# Editing a nanobody against a bacterial toxin

The starting design is a 119-residue nanobody, and its target is a bacterial toxin, or possibly one domain of it.

Target sequence: MYLAIKFSKSAFKHGITEADIRMAFDNVLYDERLDDSDGEEYINARFLLIGFDRNANLLEILYNIIDENTIKVFHAMKCRNIYLPRIKYKEN

Starting nanobody: EVQLVESGGGLVQPGGSLRLSCAASGFIFIAYFMSWVRQAPGKGLEWVSYIGLLSGTINYADSVKGRFTISRDNSKNTLYLQMNSLRAEDTASYYCARSKNSDSPPDVWGQGTLVTVSS

Here is the predicted structure of the unmutated complex.
Amino acid sequence: MYLAIKFSKSAFKHGITEADIRMAFDNVLYDERLDDSDGEEYINARFLLIGFDRNANLLEILYNIIDENTIKVFHAMKCRNIYLPRIKYKEN
Amino acid sequence: EVQLVESGGGLVQPGGSLRLSCAASGFIFIAYFMSWVRQAPGKGLEWVSYIGLLSGTINYADSVKGRFTISRDNSKNTLYLQMNSLRAEDTASYYCARSKNSDSPPDVWGQGTLVTVSS
């Protein structure tokens, strides 16, 4: 199975290229669901992925799940320091 | 309907290996963290391992680190646990579970598969 990755225009707002975003999906360091809900309402849920780009920079990427093998990225930028502690805590 | 079905348990000698599988259906698999939890006879539940939605976040209980490997194949909606260097204390029913996040309690459980490690 290939994960189909689609992009909204906002995904490129901070200058991260599609190629670097796709690389981060191949080099995932951390992932998490950001929205809490009582049901299985993942159509509008936001998901965080932290991964490495082609130059070994950490990217923070936000996406929605469209269906069982399709996601849509709507935000990508160099990983902000506020997310680094999450990586350390989740590893344990 | 949401289902998790474990398989691959059985009788194995100490030092041996087994691979457990968990087939998921009825939900979007990539939207959930998956975990393995075990229960030894007469004891409570013990968390074993969890894995993030796209395999980014992976963690193990200290008792299994270096011997067990969790993985998932999102194309097959299947979670795996490769168990190597098995010991008698690994004897337990092994349950597959799903969670919204690593720190969320499981909301769906499988029925378990029994692993017996005995000489």

Every structure here is computed, so each effect on binding is a prediction rather than a measurement. Numbering runs sequentially along each chain, without an antibody scheme.

The binder's CDR1 lays Ile28, Ile30 and Ala31 on a target patch that includes Tyr42 and Ile65. In CDR2, Leu53, Leu54 and Thr57 hydrogen-bond to Asp31 on a target strand, while the leucines also cover target Phe47 and Phe25, respectively. CDR3 meets target Arg33 and the loop beyond it.

Each variant is built on and compared with the template, the best design so far. Edits always refer to the binder.

## p.Phe27His, p.Ala31Val, p.Leu53His and p.Gly56Ile

Should these edits leave predicted binding intact, or change it?

Result: They change it for the worse. In CDR1, His27 loses a faint contact with target Glu40, while Val31 reaches beyond target Tyr42 to Arg33 and Phe47. In CDR2, His53 adds a hydrogen bond to target Tyr63, and Ile56 meets target Met1 and Val28. However, the pose shifts, and binder Leu54 and Thr57 lose their bonds to target Asp31, which may outweigh the gains. The template stays.

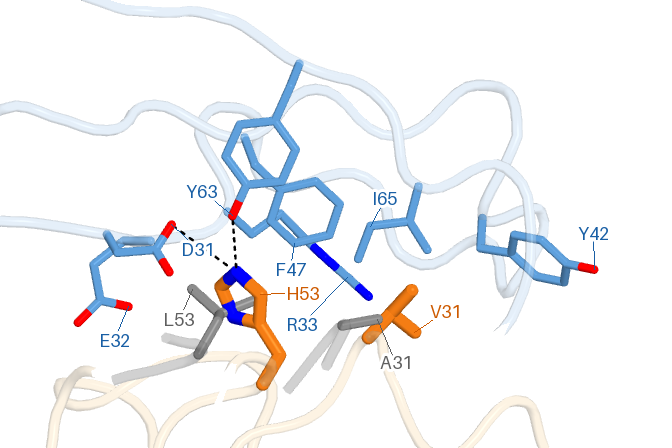
Edits p.Leu53His and p.Ala31Val near target Asp31, Tyr42 and Phe47, with old side chains gray, new ones orange and target residues blue. Each close-up shows one of several predicted models, with close polar atoms joined by dashes; only those that persist from model to model count as bonds in the text.

## p.Tyr32Met and p.Gly56Asp

Does this pair sacrifice predicted binding strength?

Result: Yes, heavily, and it is dropped. Tyr32 in CDR1 and Gly56 in CDR2 only graze the target beforehand, and the variant has no reliable placement. Asp56 would bring negative charge near target Asp31, a plausible but unisolated cause.

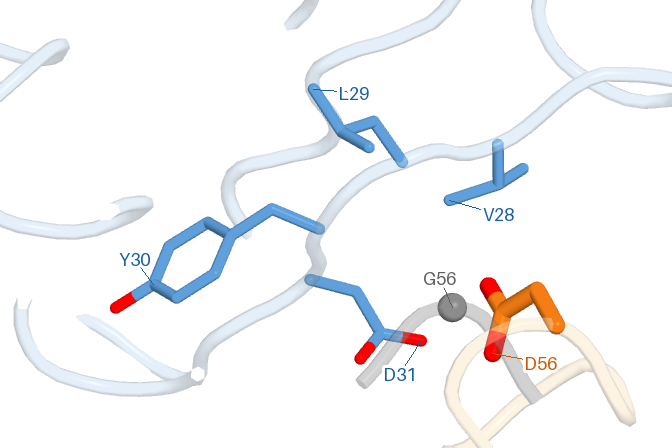
Edit p.Gly56Asp beside target Val28 through Asp31.

## p.Ile28Phe, p.Ile30Val, p.Tyr32Val and p.Arg98Asn

Is this set predicted to be beneficial, detrimental or neutral?

Result: Strongly detrimental, so the template stays. No trustworthy complex emerges. The edits reshape CDR1 where it meets target Tyr42 and Ile65, and remove the charge behind binder Arg98's salt bridge to target Glu40. Their effects cannot be separated.

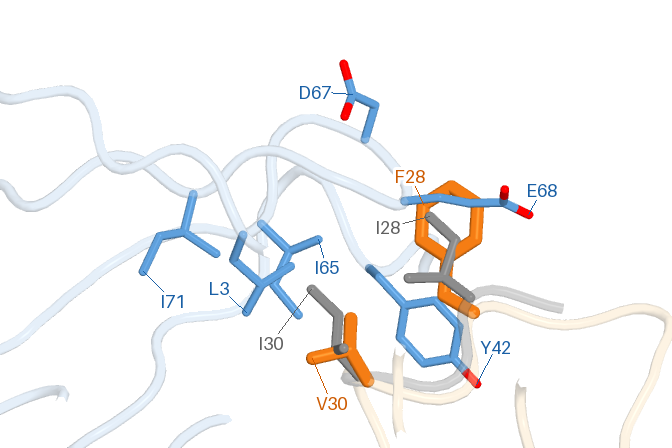
Edits p.Ile28Phe and p.Ile30Val near target Tyr42, Ile65 and Glu68.

## p.Ala31Ile, p.Leu53Phe, p.Leu54Gly and p.Ser55Lys

Does this variant outperform the template in predicted binding?

Result: No, it falls far short and is discarded. Its position on the target is uncertain. Binder positions 31, 53 and 55 all grow, near target Tyr42, Phe47 and Asp31 respectively, while Gly54 removes the side chain covering target Leu3 and Phe25. Crowding or lost hydrophobic contact could be responsible.

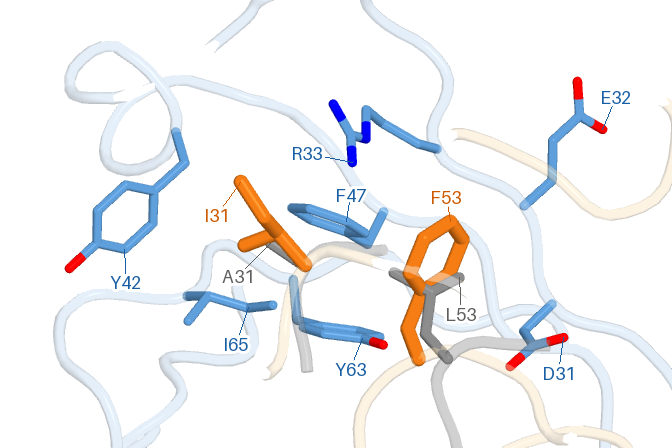
Edits p.Leu53Phe and p.Ala31Ile near target Asp31, Tyr42 and Phe47.

## p.Ile30Val

What would you expect if this edit were tested against the target?

Result: Expect weaker binding, so Ile30 stays. Valine still touches target Ile65, but binder Arg98 loses its salt bridge to target Glu40. Being one carbon smaller, valine may fill this hydrophobic spot less well.

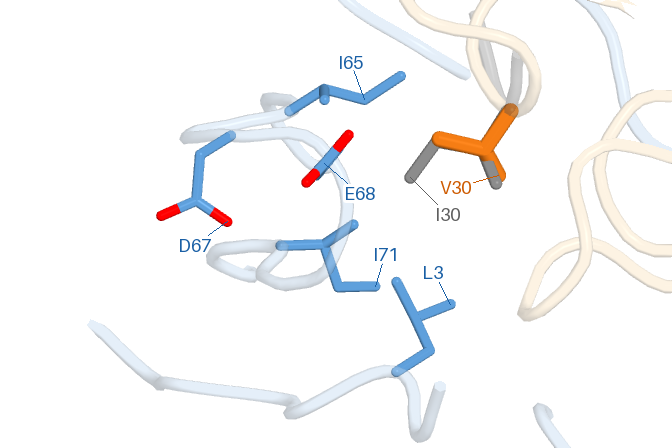
Edit p.Ile30Val near target Leu3, Ile65 and Ile71.

## p.Ile28Glu, p.Lys100Gly, p.Ser102Tyr and p.Asp103Asn

How do these edits affect the computed favourability of binding?

Result: It goes down, and none is kept. Glu28 hydrogen-bonds to target Tyr42 and the Glu68 backbone, but sits near Glu68's like charge. In CDR3, Gly100 gives up lysine's bonds to the backbone of target Ser37 and Gly39. Tyr102 trades a bond to target Lys90 for contact with Glu32, and position 103 remains without steady contact. Repulsion and lost bonds may both contribute.

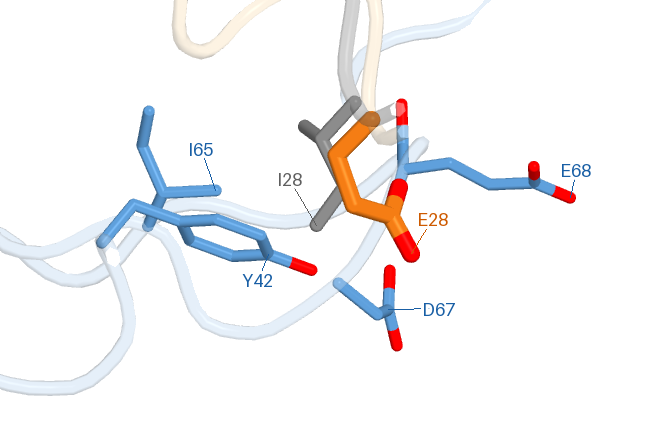
Edit p.Ile28Glu near target Tyr42, Asp67 and Glu68.

## p.Ile28Asn, p.Leu54Lys, p.Asn59Leu and p.Asn101Met

Should we expect binding to stay intact with these edits, or change?

Result: Expect a large change for the worse; the template stays. The variant cannot be placed with confidence. Asn28 makes a hydrophobic contact polar, and Lys54 brings charge toward target Leu3 and Phe25, where burying it would be costly. Leu59 and Met101 remove amides from positions that bond to the backbone of target Lys90 and Arg33. Any of these could matter.

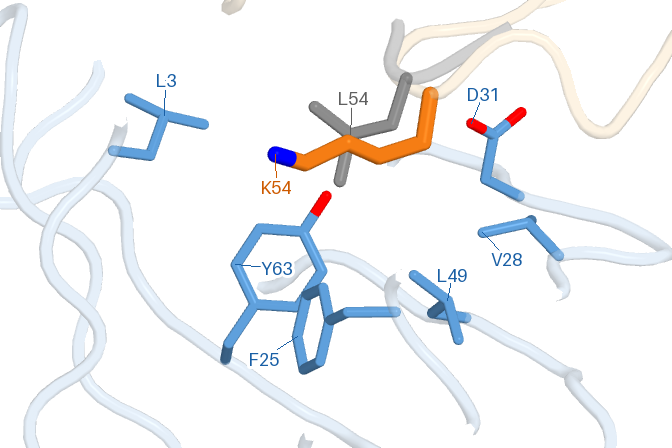
Edit p.Leu54Lys near target Leu3, Phe25 and Tyr63.

## p.Ile30Trp and p.Lys100Thr

Do these edits cost any modelled binding strength?

Result: No, it is roughly preserved, and the template is unchanged. Trp30 extends from target Ile65 to Met1, Leu3 and Ile71, and bonds to the Glu68 backbone. Thr100 loses lysine's hydrogen bonds, and binder Leu53 slips off target Asp31 and Glu32 while keeping its backbone bond. Gains and losses may cancel.

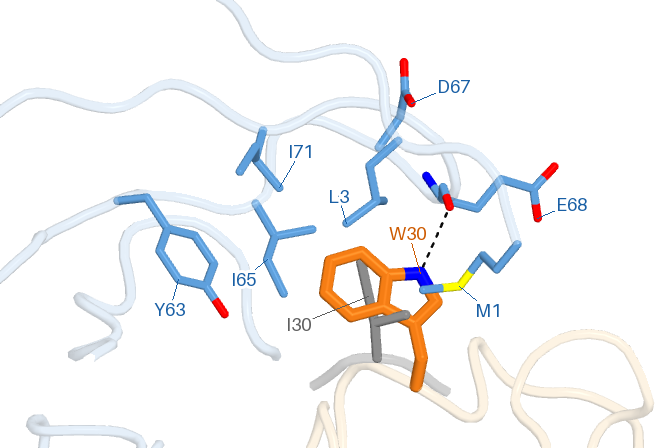
Edit p.Ile30Trp near target Leu3, Ile65 and Ile71.

## p.Ile30Leu, p.Gly52Ser, p.Thr57Ser and p.Lys100Leu

Which label fits the prediction: beneficial, detrimental or neutral?

Result: Beneficial, and this becomes the template. Leu30 keeps contact with target Ile65. In CDR2, Ser52 adds a hydrogen bond to target Asp31, while Ser57 trades threonine's bond there for contact with target Tyr30. Leu100 loses lysine's bonds but still touches target Arg33, now without a like charge. The new bond and reduced repulsion are plausible benefits, though neither is isolated.

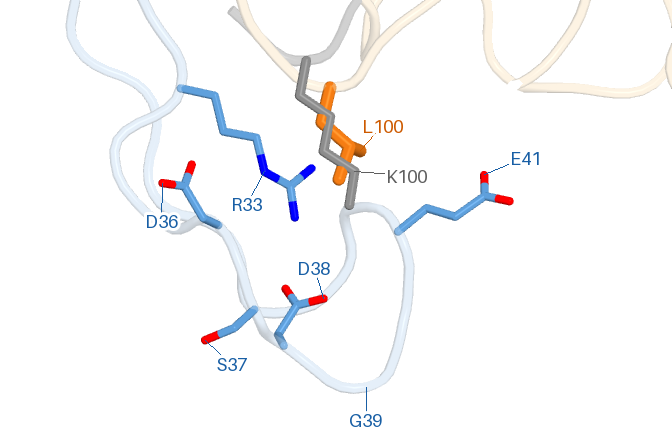
Edit p.Lys100Leu near target Arg33, Ser37 and Gly39.

## p.Ser52Arg, p.Leu53Arg, p.Ser57Phe and p.Asn101His

Is this variant predicted to outperform the template?

Result: No, it underperforms badly and is set aside. No dependable binding arrangement is found. Arginines might seem suited to target Asp31 and Glu32, but they replace a small hydrogen-bond donor and a hydrophobic contact with target Phe47, close to positive Arg33. Phe57 adds bulk by target Tyr30, and His101 replaces a residue bonded to target Asp36. The cause remains unresolved.

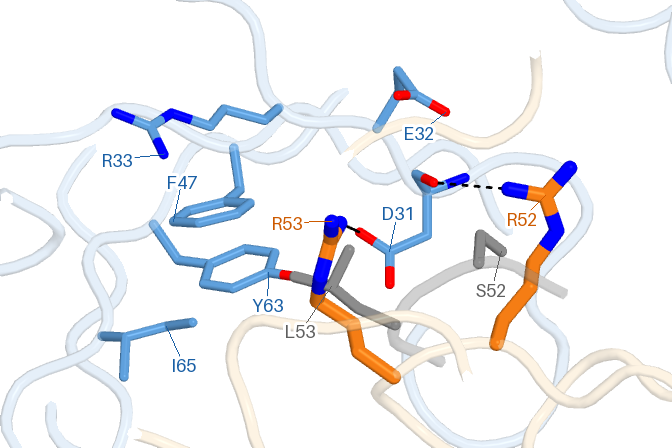
Edits p.Leu53Arg and p.Ser52Arg near target Asp31, Glu32 and Arg33.

## p.Leu53Phe and p.Ser102Ala

What would you expect from this pair against the target?

Result: Probably stronger binding, and both edits enter the template. Phe53 keeps the backbone bond to target Asp31 and the contact with Phe47, and adds Glu32 and Arg33. Ala102 only brushes target Lys90, where serine has no steady contact. The broader ring likely helps, despite lost CDR3 contacts with target Arg33 and Asp36. Its earlier poor showing may reflect different companion edits or the older template.

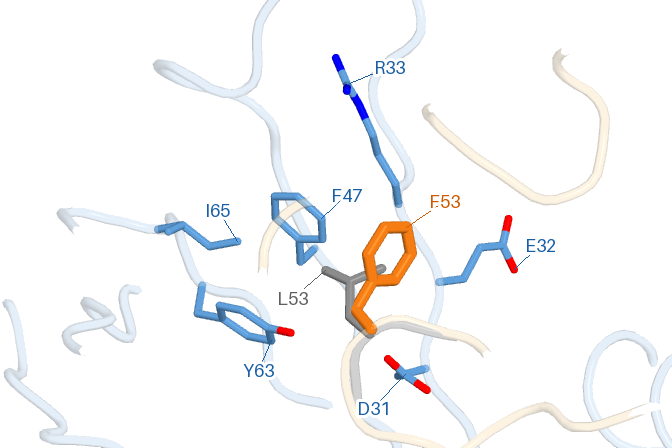
Edit p.Leu53Phe near target Glu32, Arg33 and Phe47.

## p.Ser57Asn

How does this edit affect the modelled favourability of binding?

Result: It goes up, and Asn57 is carried forward. Serine by now only skims target Tyr30, whereas asparagine rests against it. Neighbouring binder Gly56 gains a backbone hydrogen bond to target Lys90, suggesting that the longer side chain seats CDR2 better.

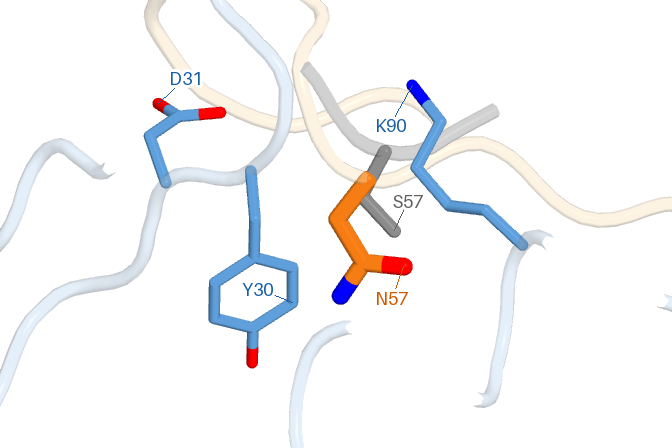
Edit p.Ser57Asn near target Tyr30, Asp31 and Lys90.

## p.Gly56Ala and p.Leu100Ala

Should this pair leave predicted binding intact, or change it?

Result: It changes it greatly for the worse, and the template stays. Ala56 touches target Val28 and Tyr30 but loses glycine's backbone bonds to Asp31 and Lys90. Binder Leu54 and Asn57 also lose contact with target Tyr63 and Tyr30. Position 100 only grazes target Arg33 either way, so suspicion falls on position 56, which may need glycine's small size or backbone freedom.

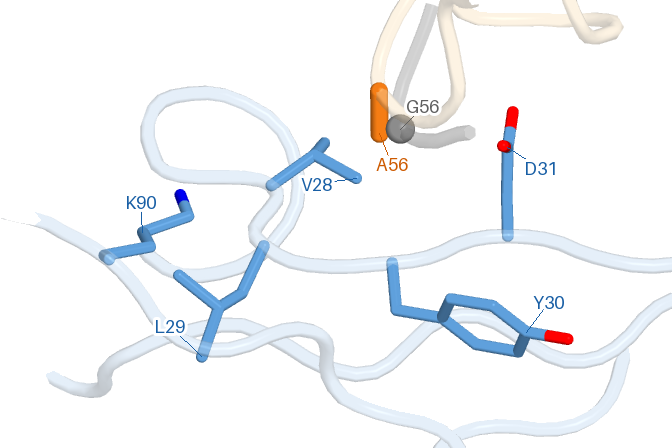
Edit p.Gly56Ala near target Tyr30, Asp31 and Lys90.

## p.Leu100Phe

Does this edit sacrifice computed binding strength?

Result: No, strength is about the same, and Leu100 stays. The ring reaches target Gly39 and Glu40, whereas leucine just brushes Arg33. That polar loop may offer an aromatic side chain little reward.

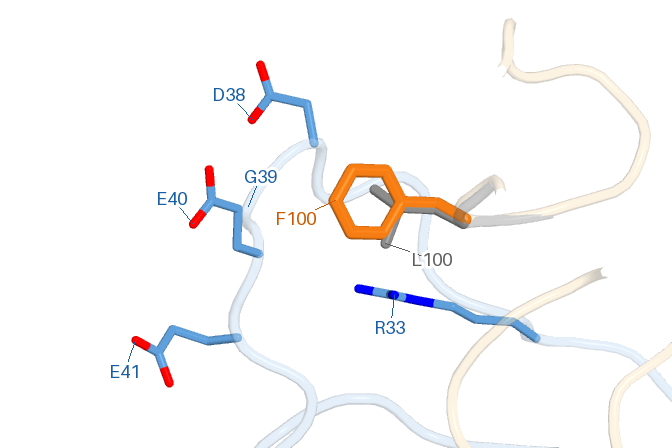
Edit p.Leu100Phe near target Arg33, Gly39 and Glu40.

## p.Ile28Gln

Would the prediction be labelled beneficial, detrimental or neutral?

Result: Detrimental, so Ile28 stays. Both side chains contact target Tyr42, Asp67 and Glu68, so the contacts alone do not explain the drop. Isoleucine's compact, nonpolar shape may suit the tyrosine ring better.

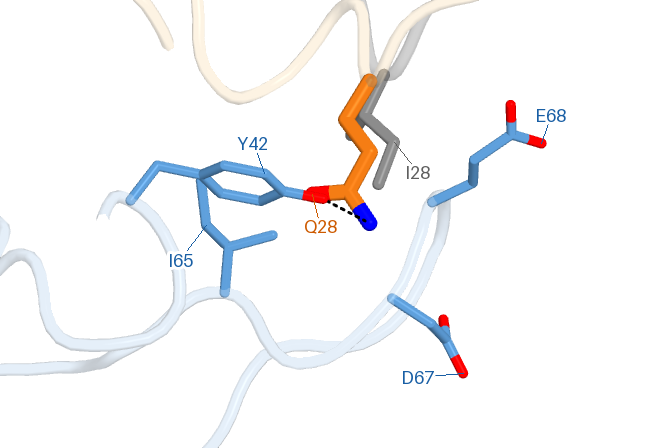
Edit p.Ile28Gln near target Tyr42, Asp67 and Glu68.

## p.Ser52Asn

Does this variant beat the template in modelled binding?

Result: No, it does far worse, and Ser52 stays. Serine hydrogen-bonds to the target's Asp31 side chain, while asparagine presses against that residue and bonds to its backbone instead. The larger amide probably fits this spot poorly.

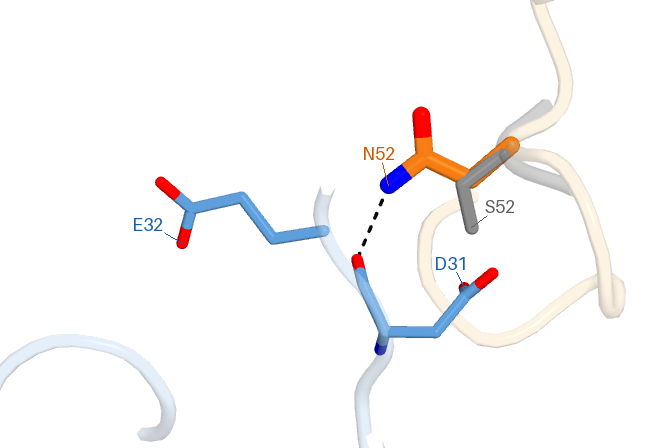
Edit p.Ser52Asn beside target Asp31 and Glu32.

## The resulting design and the target's preferences

The best design carries p.Ile30Leu, p.Gly52Ser, p.Leu53Phe, p.Thr57Asn, p.Lys100Leu and p.Ser102Ala. Its interface is modelled with confidence, and it is predicted to bind far better than the starting nanobody.

Final nanobody: EVQLVESGGGLVQPGGSLRLSCAASGFIFLAYFMSWVRQAPGKGLEWVSYISFLSGNINYADSVKGRFTISRDNSKNTLYLQMNSLRAEDTASYYCARSLNADSPPDVWGQGTLVTVSS

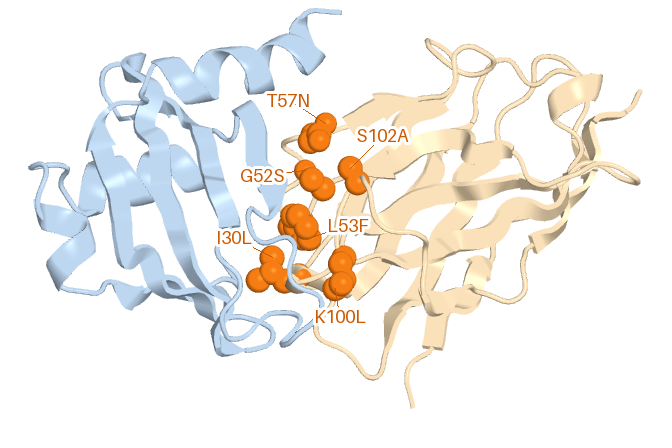
The whole final complex, with the target pale blue, the binder pale orange and side chains that differ from the start as orange spheres.

The predictions favor an interface centred on CDR2, hydrogen-bonded to target Asp31. That means a small donor, serine, at binder position 52 and glycine at 56, with the backbone of 53, 54 and 56 supplying further bonds. Around them, the models favor Phe53 over target Arg33 and Phe47, Leu54 against target Phe25 and Tyr63, and Asn57 on target Tyr30.

In CDR1, they favor hydrophobic side chains: Ile28 and a small Ala31 by target Tyr42, and something larger than valine at 30 against target Ile65. CDR3 makes no steady contact in the final model, and its position 100 takes leucine or phenylalanine about equally well.

On their own, glutamine at 28, valine at 30 and asparagine at 52 each weaken predicted binding. Side chains at 56 and new charges in CDR2 also look best avoided, although that evidence comes only from combined edits.